The target was bacteriohemerythrin from Comamonadaceae.

Target sequence: MNTRLSQGHEAAENPLIWSDAFLLGYGPMDDTHREFVAVVSALIGSDDTRIAACFAEVEKHLRDHFSTEDRWMVETDFPPRDCHIDEHAAVLKSLEEVKERLVQGDFFTVRDFARELAKWFPGHADYLDSALSHWMSKLRTGGKPIVLRRKLSFDGSVIPETK

Starting nanobody, numbered sequentially along the chain: EVQLVESGGGLVQPGGSLRLSCAASGVTLRVLMMGWFRQAPGKGREFVATHMDYRGRVRTNYADSVKGRFTISRDNAGNSVYLQMNSLRAEDTAVYYCLFLGSIVGIGPRAKFYWGQGTQVTVSS

All structures and binding outcomes described here were predicted by computation rather than measured.

## Design 1: positions 57 and 111

Judged against the starting nanobody, Arg57Leu with Ala111Met conferred improved predicted binding, and this design became the reference. In CDR3, Met111 kept a backbone hydrogen bond to target Ser130 and packing on Tyr127, lost one backbone bond to target Asp126, and reached Ala131. The pose shifted, bringing binder Tyr54 against target Tyr127. Since position 57 made no lasting contact, added nonpolar packing was a plausible cause, though neither swap was isolated.

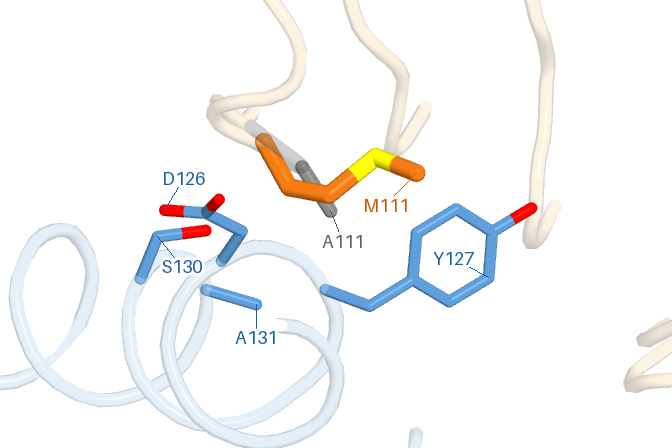
Ala111Met, with the old side chain gray, the new one orange, and target Asp126, Tyr127, Ser130 and Ala131 blue. Throughout, dashed lines are the polar contacts of just the one model drawn; the text goes by what most predictions agree on, which may be fewer bonds.

## Design 2: positions 110 and 111

What Arg110Lys with Met111Pro produced was weaker predicted binding, so the reference stood. Lys110 lost arginine's salt bridge to target Asp126 and its hydrogen bond to the Leu23 backbone. Pro111 still touched target Tyr127 but gave up Ala131 and the backbone bond to Ser130. Proline has no amide hydrogen and restricts the backbone, which may have suited this site poorly.

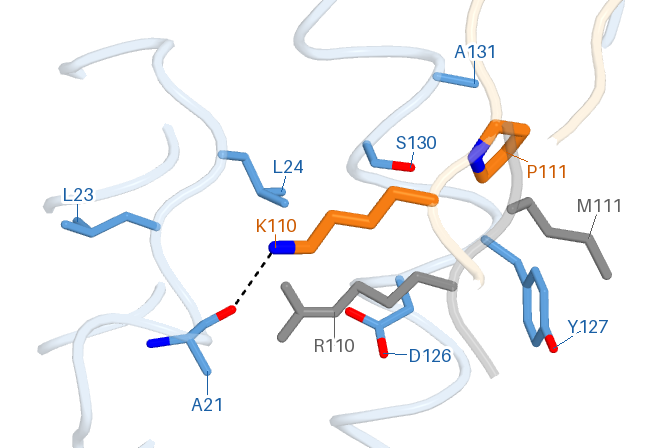
Arg110Lys and Met111Pro beside target Leu23, Asp126, Tyr127 and Ser130.

## Design 3: positions 101 and 109

Leu101Arg with Pro109Tyr was a large loss for predicted binding and was discarded. Leu101 had rested on target Pro80 and Ala131, and Pro109 on target Asp126. The variant could not be placed reliably, leaving its contacts unknown, but putting a charge into leucine's nonpolar site was probably costly.

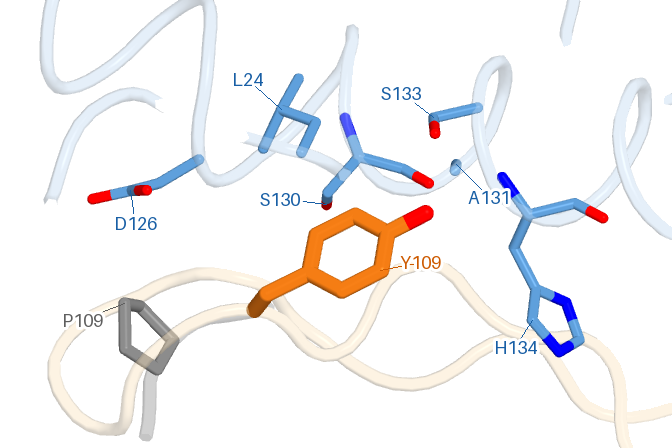
Pro109Tyr laid onto the reference pose, near target Leu24, Asp126 and Ser130.

## Design 4: positions 54 and 113

When Tyr54Leu and Phe113Ala were introduced, the predicted verdict was severe impairment, and neither was kept. Tyr54 had hydrogen-bonded to target Glu87 and lain against Cys83, Tyr127 and Leu128. Phe113 had nestled among target Phe78, Pro80, Ala131 and Trp135. No dependable pose emerged, plausibly because two well-packed aromatic rings disappeared together.

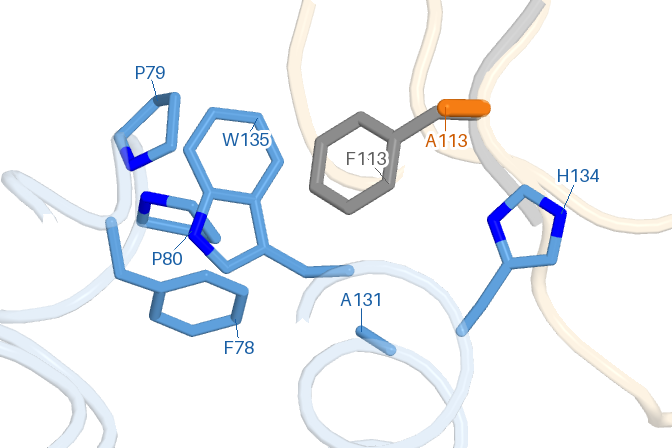
Phe113Ala laid onto the reference pose, among target Phe78, Pro80, Ala131 and Trp135.

## Design 5: positions 32, 33 and 99

Compared with the reference, Leu32Arg, Met33Leu and Leu99Tyr conferred greatly diminished predicted binding and were dropped. In CDR1, Leu32 had touched target Tyr127, and Met33 had covered target Pro79 and Pro80, while binder Leu99 had no regular partner. Added charge, branching or bulk might each have disturbed this packing, but the variant's placement was too uncertain to tell.

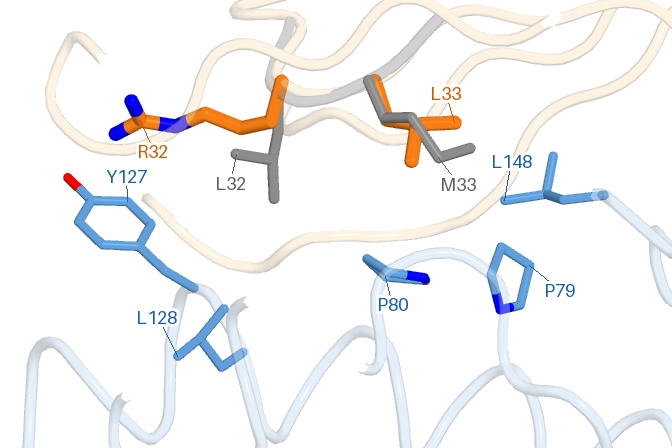
Met33Leu and Leu32Arg with target Pro79, Pro80 and Tyr127.

## Design 6: positions 34 and 110

Met34Val with Arg110Lys produced tighter modelled binding, and both entered the reference. Lys110 retained the hydrogen bond to the target Ala21 backbone and packing on Leu24 and Ser130, but lost the Asp126 salt bridge and the Leu23 bond. Position 34 made no persistent contact with either residue.

As the pose shifted, binder Arg59 gained a hydrogen bond to the target Asp82 backbone, and binder Tyr54 exchanged packing on target Tyr127 for Glu87. The benefit may therefore have been indirect. The result also cast suspicion on the proline in design 2, which shared the lysine.

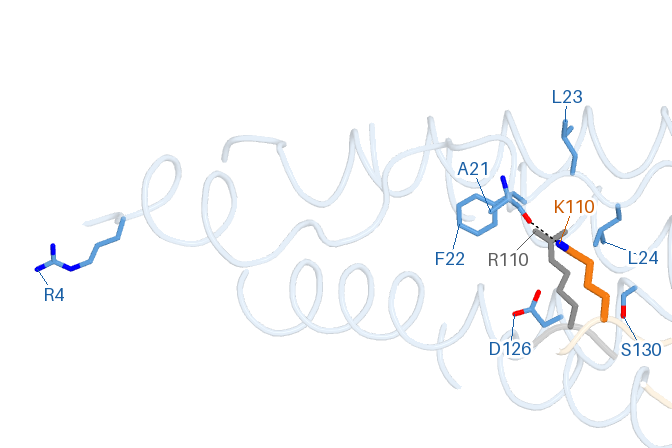
Arg110Lys beside target Ala21, Leu23, Leu24, Asp126 and Ser130.

## Design 7: positions 53 and 111

Asp53Asn with Met111Gln was a heavy loss for predicted binding and was not retained. Met111 had lain against target Tyr127 and Ala131, whereas Asp53 had no consistent target partner. With no trustworthy pose for the variant, the contacts did not explain why such modest swaps cost so much.

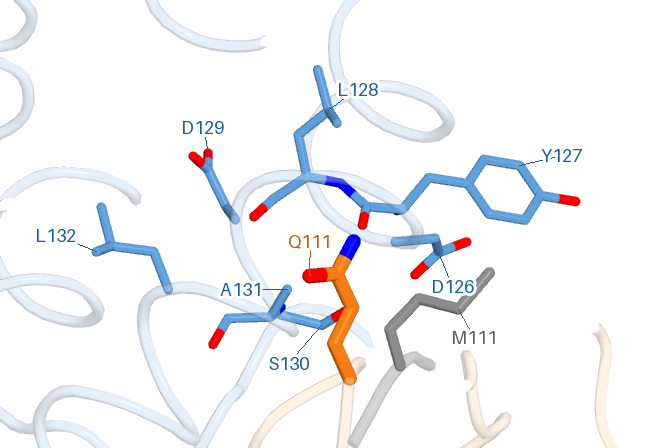
Met111Gln laid onto the reference pose, near target Tyr127, Ser130 and Ala131.

## Design 8: positions 54, 59 and 109

With Tyr54Val, Arg59Gly and Pro109Lys introduced, the computed verdict was marked impairment, and the reference stayed. Val54 still touched target Cys83 and Leu128 but had no hydroxyl for Glu87. Gly59 surrendered all of arginine's contacts, including the salt bridge to target Asp86. Lys109 touched target Asp126 but no longer Tyr127. Losing CDR2's polar links to the acidic helix was a likely contributor.

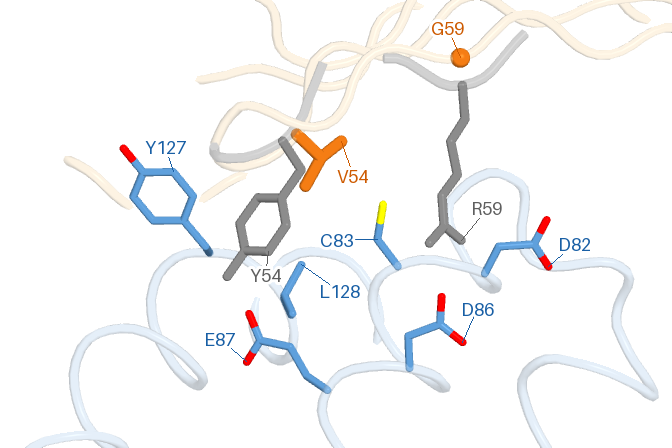
Tyr54Val and Arg59Gly with target Asp82, Cys83, Asp86 and Glu87.

## Design 9: positions 110, 111 and 113

Against the reference, Lys110Thr, Met111Asn and Phe113Leu conferred much poorer predicted binding and were set aside. The original residues had spanned the target from Ala21 and Leu24, across Tyr127, to Phe78 and Trp135. Three shorter side chains perhaps could not cover that surface, although no reliable pose was available to confirm this.

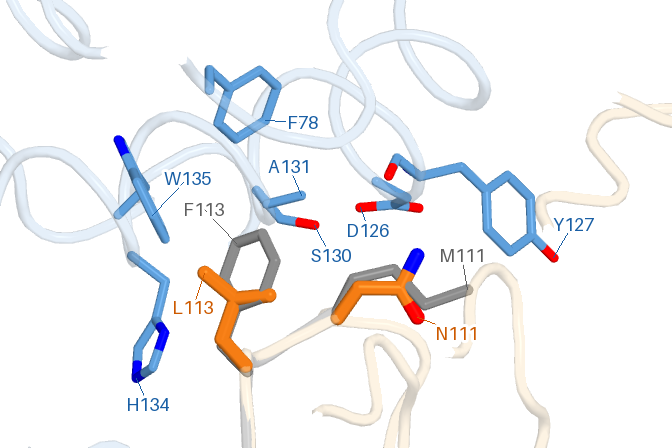
Phe113Leu and Met111Asn laid onto the reference pose, near target Phe78, Tyr127 and Trp135.

## Design 10: positions 109 and 110

What Pro109Lys with Lys110Val produced was far weaker predicted binding, and both were rejected. The binder adopted a different pose. Residue 109 left target Asp126 and Tyr127 for salt bridges with target Asp112 and Glu116, while residue 110 left target Ala21, Leu24 and Ser130 for Val91, Glu116 and Trp120. These new contacts apparently did not make up for the old site.

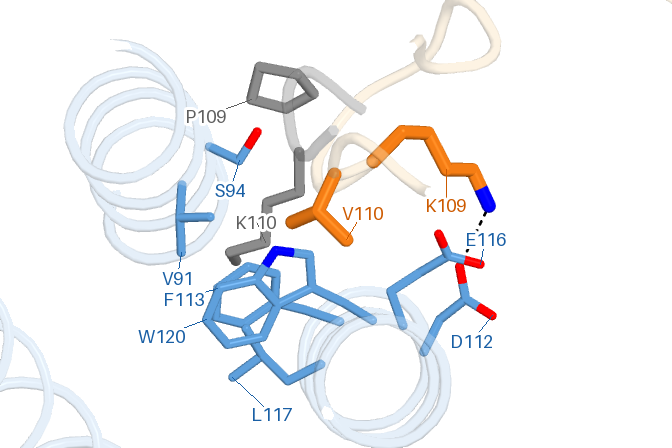
Pro109Lys and Lys110Val near target Val91, Asp112, Glu116 and Trp120, with the old binder laid onto the new pose.

## Design 11: positions 54 and 111

Tyr54Val with Met111Gln was a major loss for modelled binding and went no further. No convincing pose was found. Valine could not supply tyrosine's hydrogen bond to target Glu87, as in design 8, but its effect could not be separated from replacing the methionine beside target Tyr127 and Ala131.

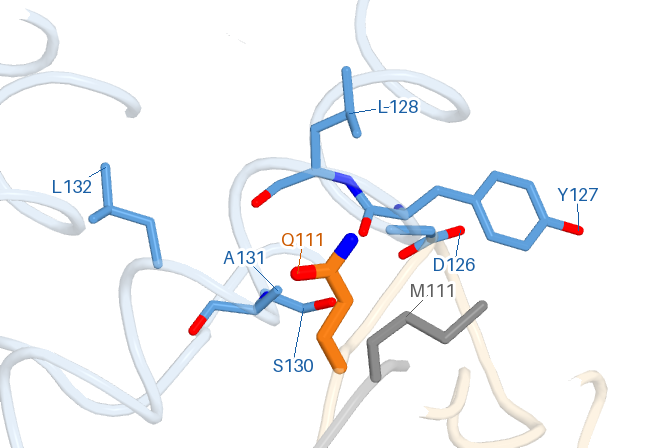
Met111Gln laid onto the reference pose, beside target Tyr127, Leu128 and Ala131.

## Design 12: positions 59 and 114

Once Arg59Lys and Tyr114Arg were introduced, the predicted verdict was impairment, leaving the reference unchanged. Arg59 had engaged target Asp82, Cys83 and Asp86, all of which Lys59 merely grazed. Position 114 had no stable contact before or after. Positive charge alone thus seemed insufficient at 59, where arginine offered longer reach and more hydrogen-bond donors.

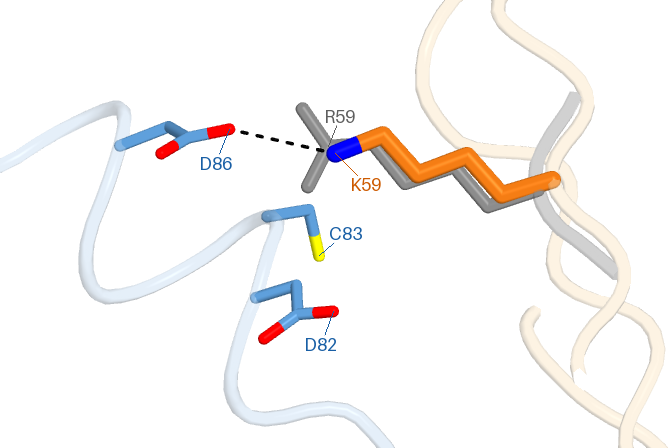
Arg59Lys facing target Asp82, Cys83 and Asp86.

## Design 13: positions 59 and 113

Relative to the reference, Arg59Phe with Phe113Tyr conferred sharply diminished predicted binding and was discarded. Phe59 only brushed target Cys83 and could form no salt bridge with Asp86. Tyr113 kept target Phe78, Ala131 and Trp135 but lost Pro79 and Pro80. In the shifted pose, binder Leu101 also left target Pro80. Both the missing charge and a hydroxyl in a nonpolar site may have contributed.

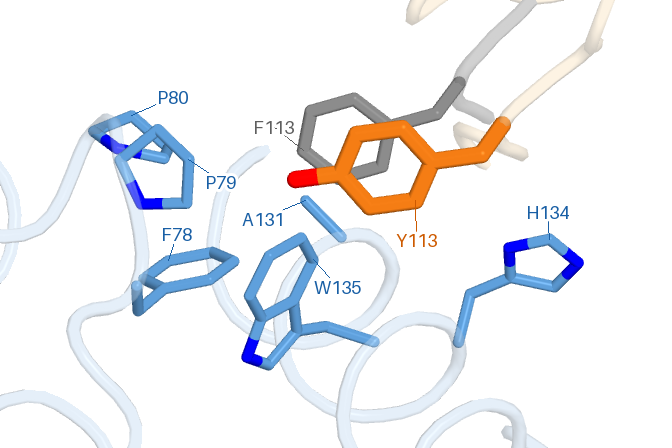
Phe113Tyr among target Phe78, Pro79, Pro80 and Trp135.

## Design 14: positions 111 and 112

Met111Leu with Lys112Tyr produced much weaker computed binding, and neither was kept. Leu111 preserved methionine's contacts with target Tyr127, Ser130 and Ala131, and Tyr112 leaned on target His134 as lysine had. The pose shifted, but the contacts did not explain the decline.

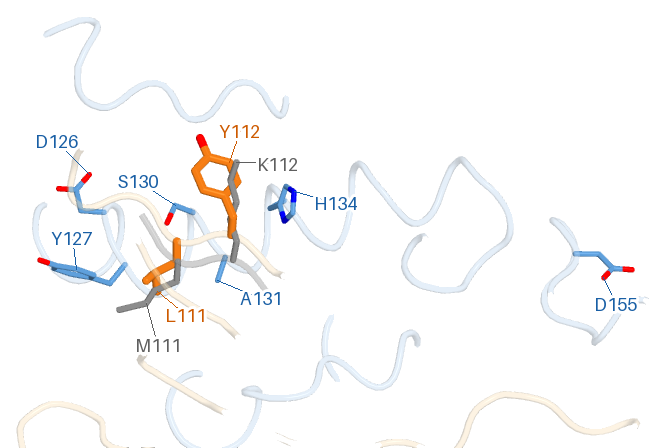
Met111Leu and Lys112Tyr with target Tyr127, Ser130, Ala131 and His134.

## Design 15: positions 54, 101 and 110

Together, Tyr54Thr, Leu101Trp and Lys110Asn were a steep loss for predicted binding and were dropped. The variant's position remained unresolved. Tryptophan may have crowded leucine's space between target Pro80 and Ala131, while the shorter residues at 54 and 110 may have lost their hold on target Glu87 and Ala21, respectively.

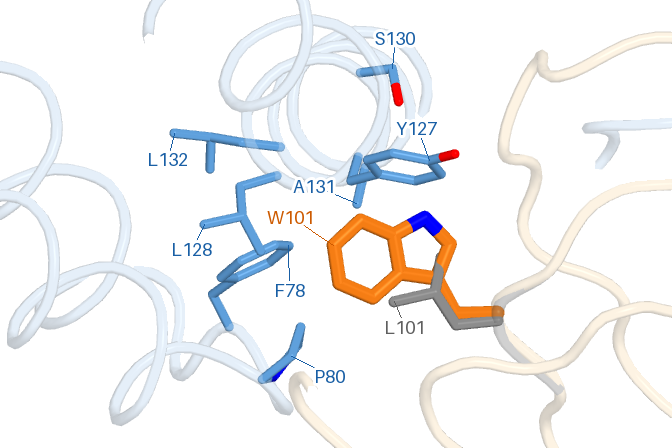
Leu101Trp laid onto the reference pose, near target Phe78, Pro80 and Ala131.

## Design 16: positions 32 and 104

When Leu32Pro and Ile104Phe were introduced, the modelled verdict was strong impairment, so the reference held. Pro32 pressed on target Tyr127, which leucine had only skimmed, and neither residue at 104 engaged the target steadily. The pose moved and binder Met33 lost target Pro79, possibly because proline reshaped CDR1, though this hardly explained so large a drop.

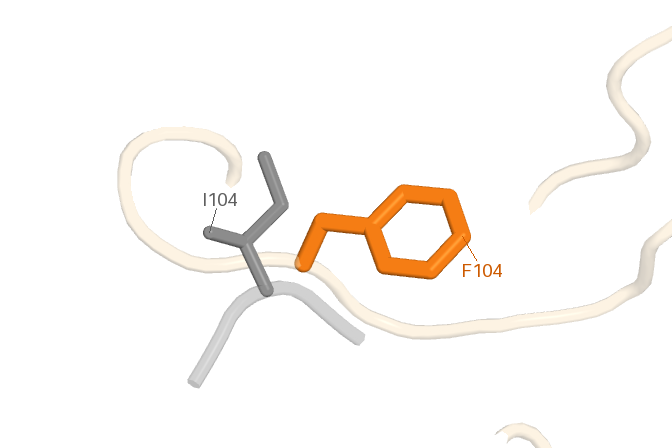
Ile104Phe, with the old binder laid onto the new pose and no target residue close enough to draw.

## Design 17: positions 105, 109 and 111

Judged against the reference, Val105Pro, Pro109Arg and Met111Gln conferred improved predicted binding, and all three were carried forward. Arg109 kept proline's packing on target Asp126 and Tyr127 and added a salt bridge to Asp126. Gln111 preserved methionine's contacts, and position 105 remained without a regular partner. Binder Lys110 also gained contact with target Asp126, and binder Trp115 with target Trp135.

The salt bridge offered a plausible explanation, although no swap was isolated. Gln111 had also appeared in designs 7 and 11, so those losses probably depended on its companions.

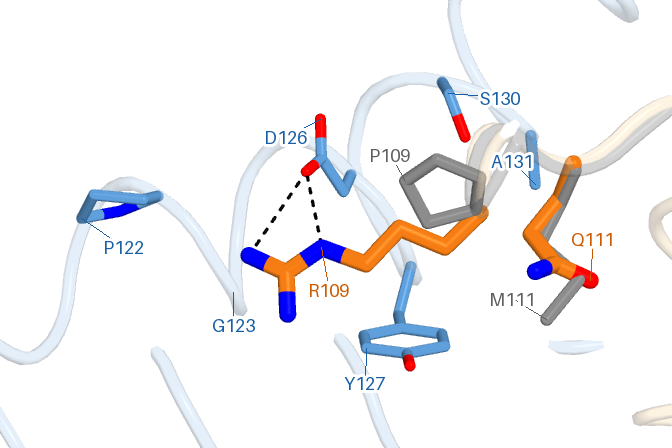
Met111Gln and Pro109Arg beside target Asp126, Tyr127, Ser130 and Ala131.

## Design 18: positions 54 and 59

What Tyr54Asn with Arg59Gln produced was far weaker predicted binding, and both were rejected. Tyr54 had hydrogen-bonded to target Glu87 amid broad packing, and Arg59 had paired with target Asp86. The variant found no credible pose, suggesting that shorter, neutral amides could not stand in for the ring and the charge.

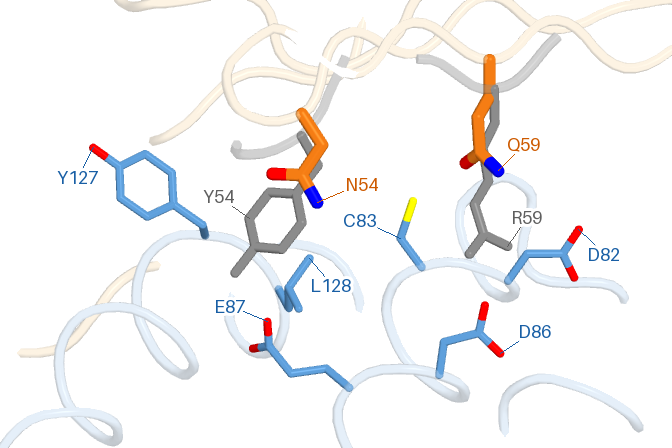
Tyr54Asn and Arg59Gln laid onto the reference pose, near target Cys83, Asp86 and Glu87.

## What the predictions favored

Design 17 was the best overall, with predicted binding far better than the start. It carried Met34Val, Arg57Leu, Val105Pro, Pro109Arg, Arg110Lys and Ala111Gln.

Final sequence: EVQLVESGGGLVQPGGSLRLSCAASGVTLRVLMVGWFRQAPGKGREFVATHMDYRGLVRTNYADSVKGRFTISRDNAGNSVYLQMNSLRAEDTAVYYCLFLGSIPGIGRKQKFYWGQGTQVTVSS

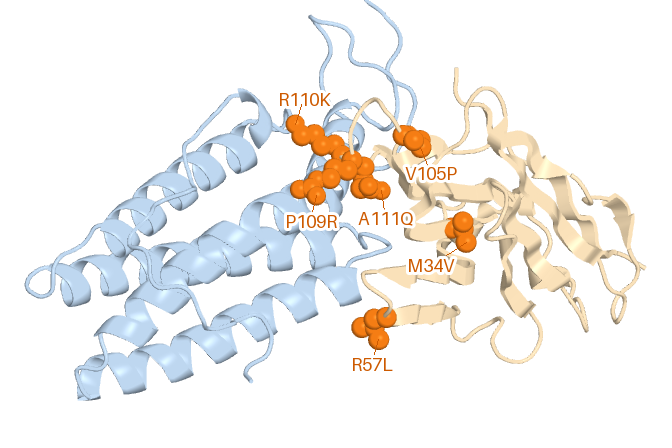
The final complex, with the target pale blue, the binder pale orange and side chains differing from the start as orange spheres.

Because swaps always came in groups, the preferences at single positions were inferences. The predictions favored a nonpolar center, with binder Met33, Phe37, Leu101 and Phe113 covering target Phe78, Pro79, Pro80, Ala131 and Trp135. Beside it, they favored long, hydrogen-bonding side chains facing the target's acids: binder Tyr54 and Arg55 at Glu87, Arg59 at Asp86, and Arg109 at Asp126. Binder position 110 accepted lysine or arginine reaching the target Ala21 backbone. Position 111 accepted methionine or, in suitable company, glutamine, lying on target Tyr127 and Ala131 with a backbone bond to Ser130.

The predictions disfavored designs that shrank binder Tyr54, replaced Arg59 or Phe113 even conservatively, put charge or bulk at 101, shortened 110, or placed proline at 32 or 111.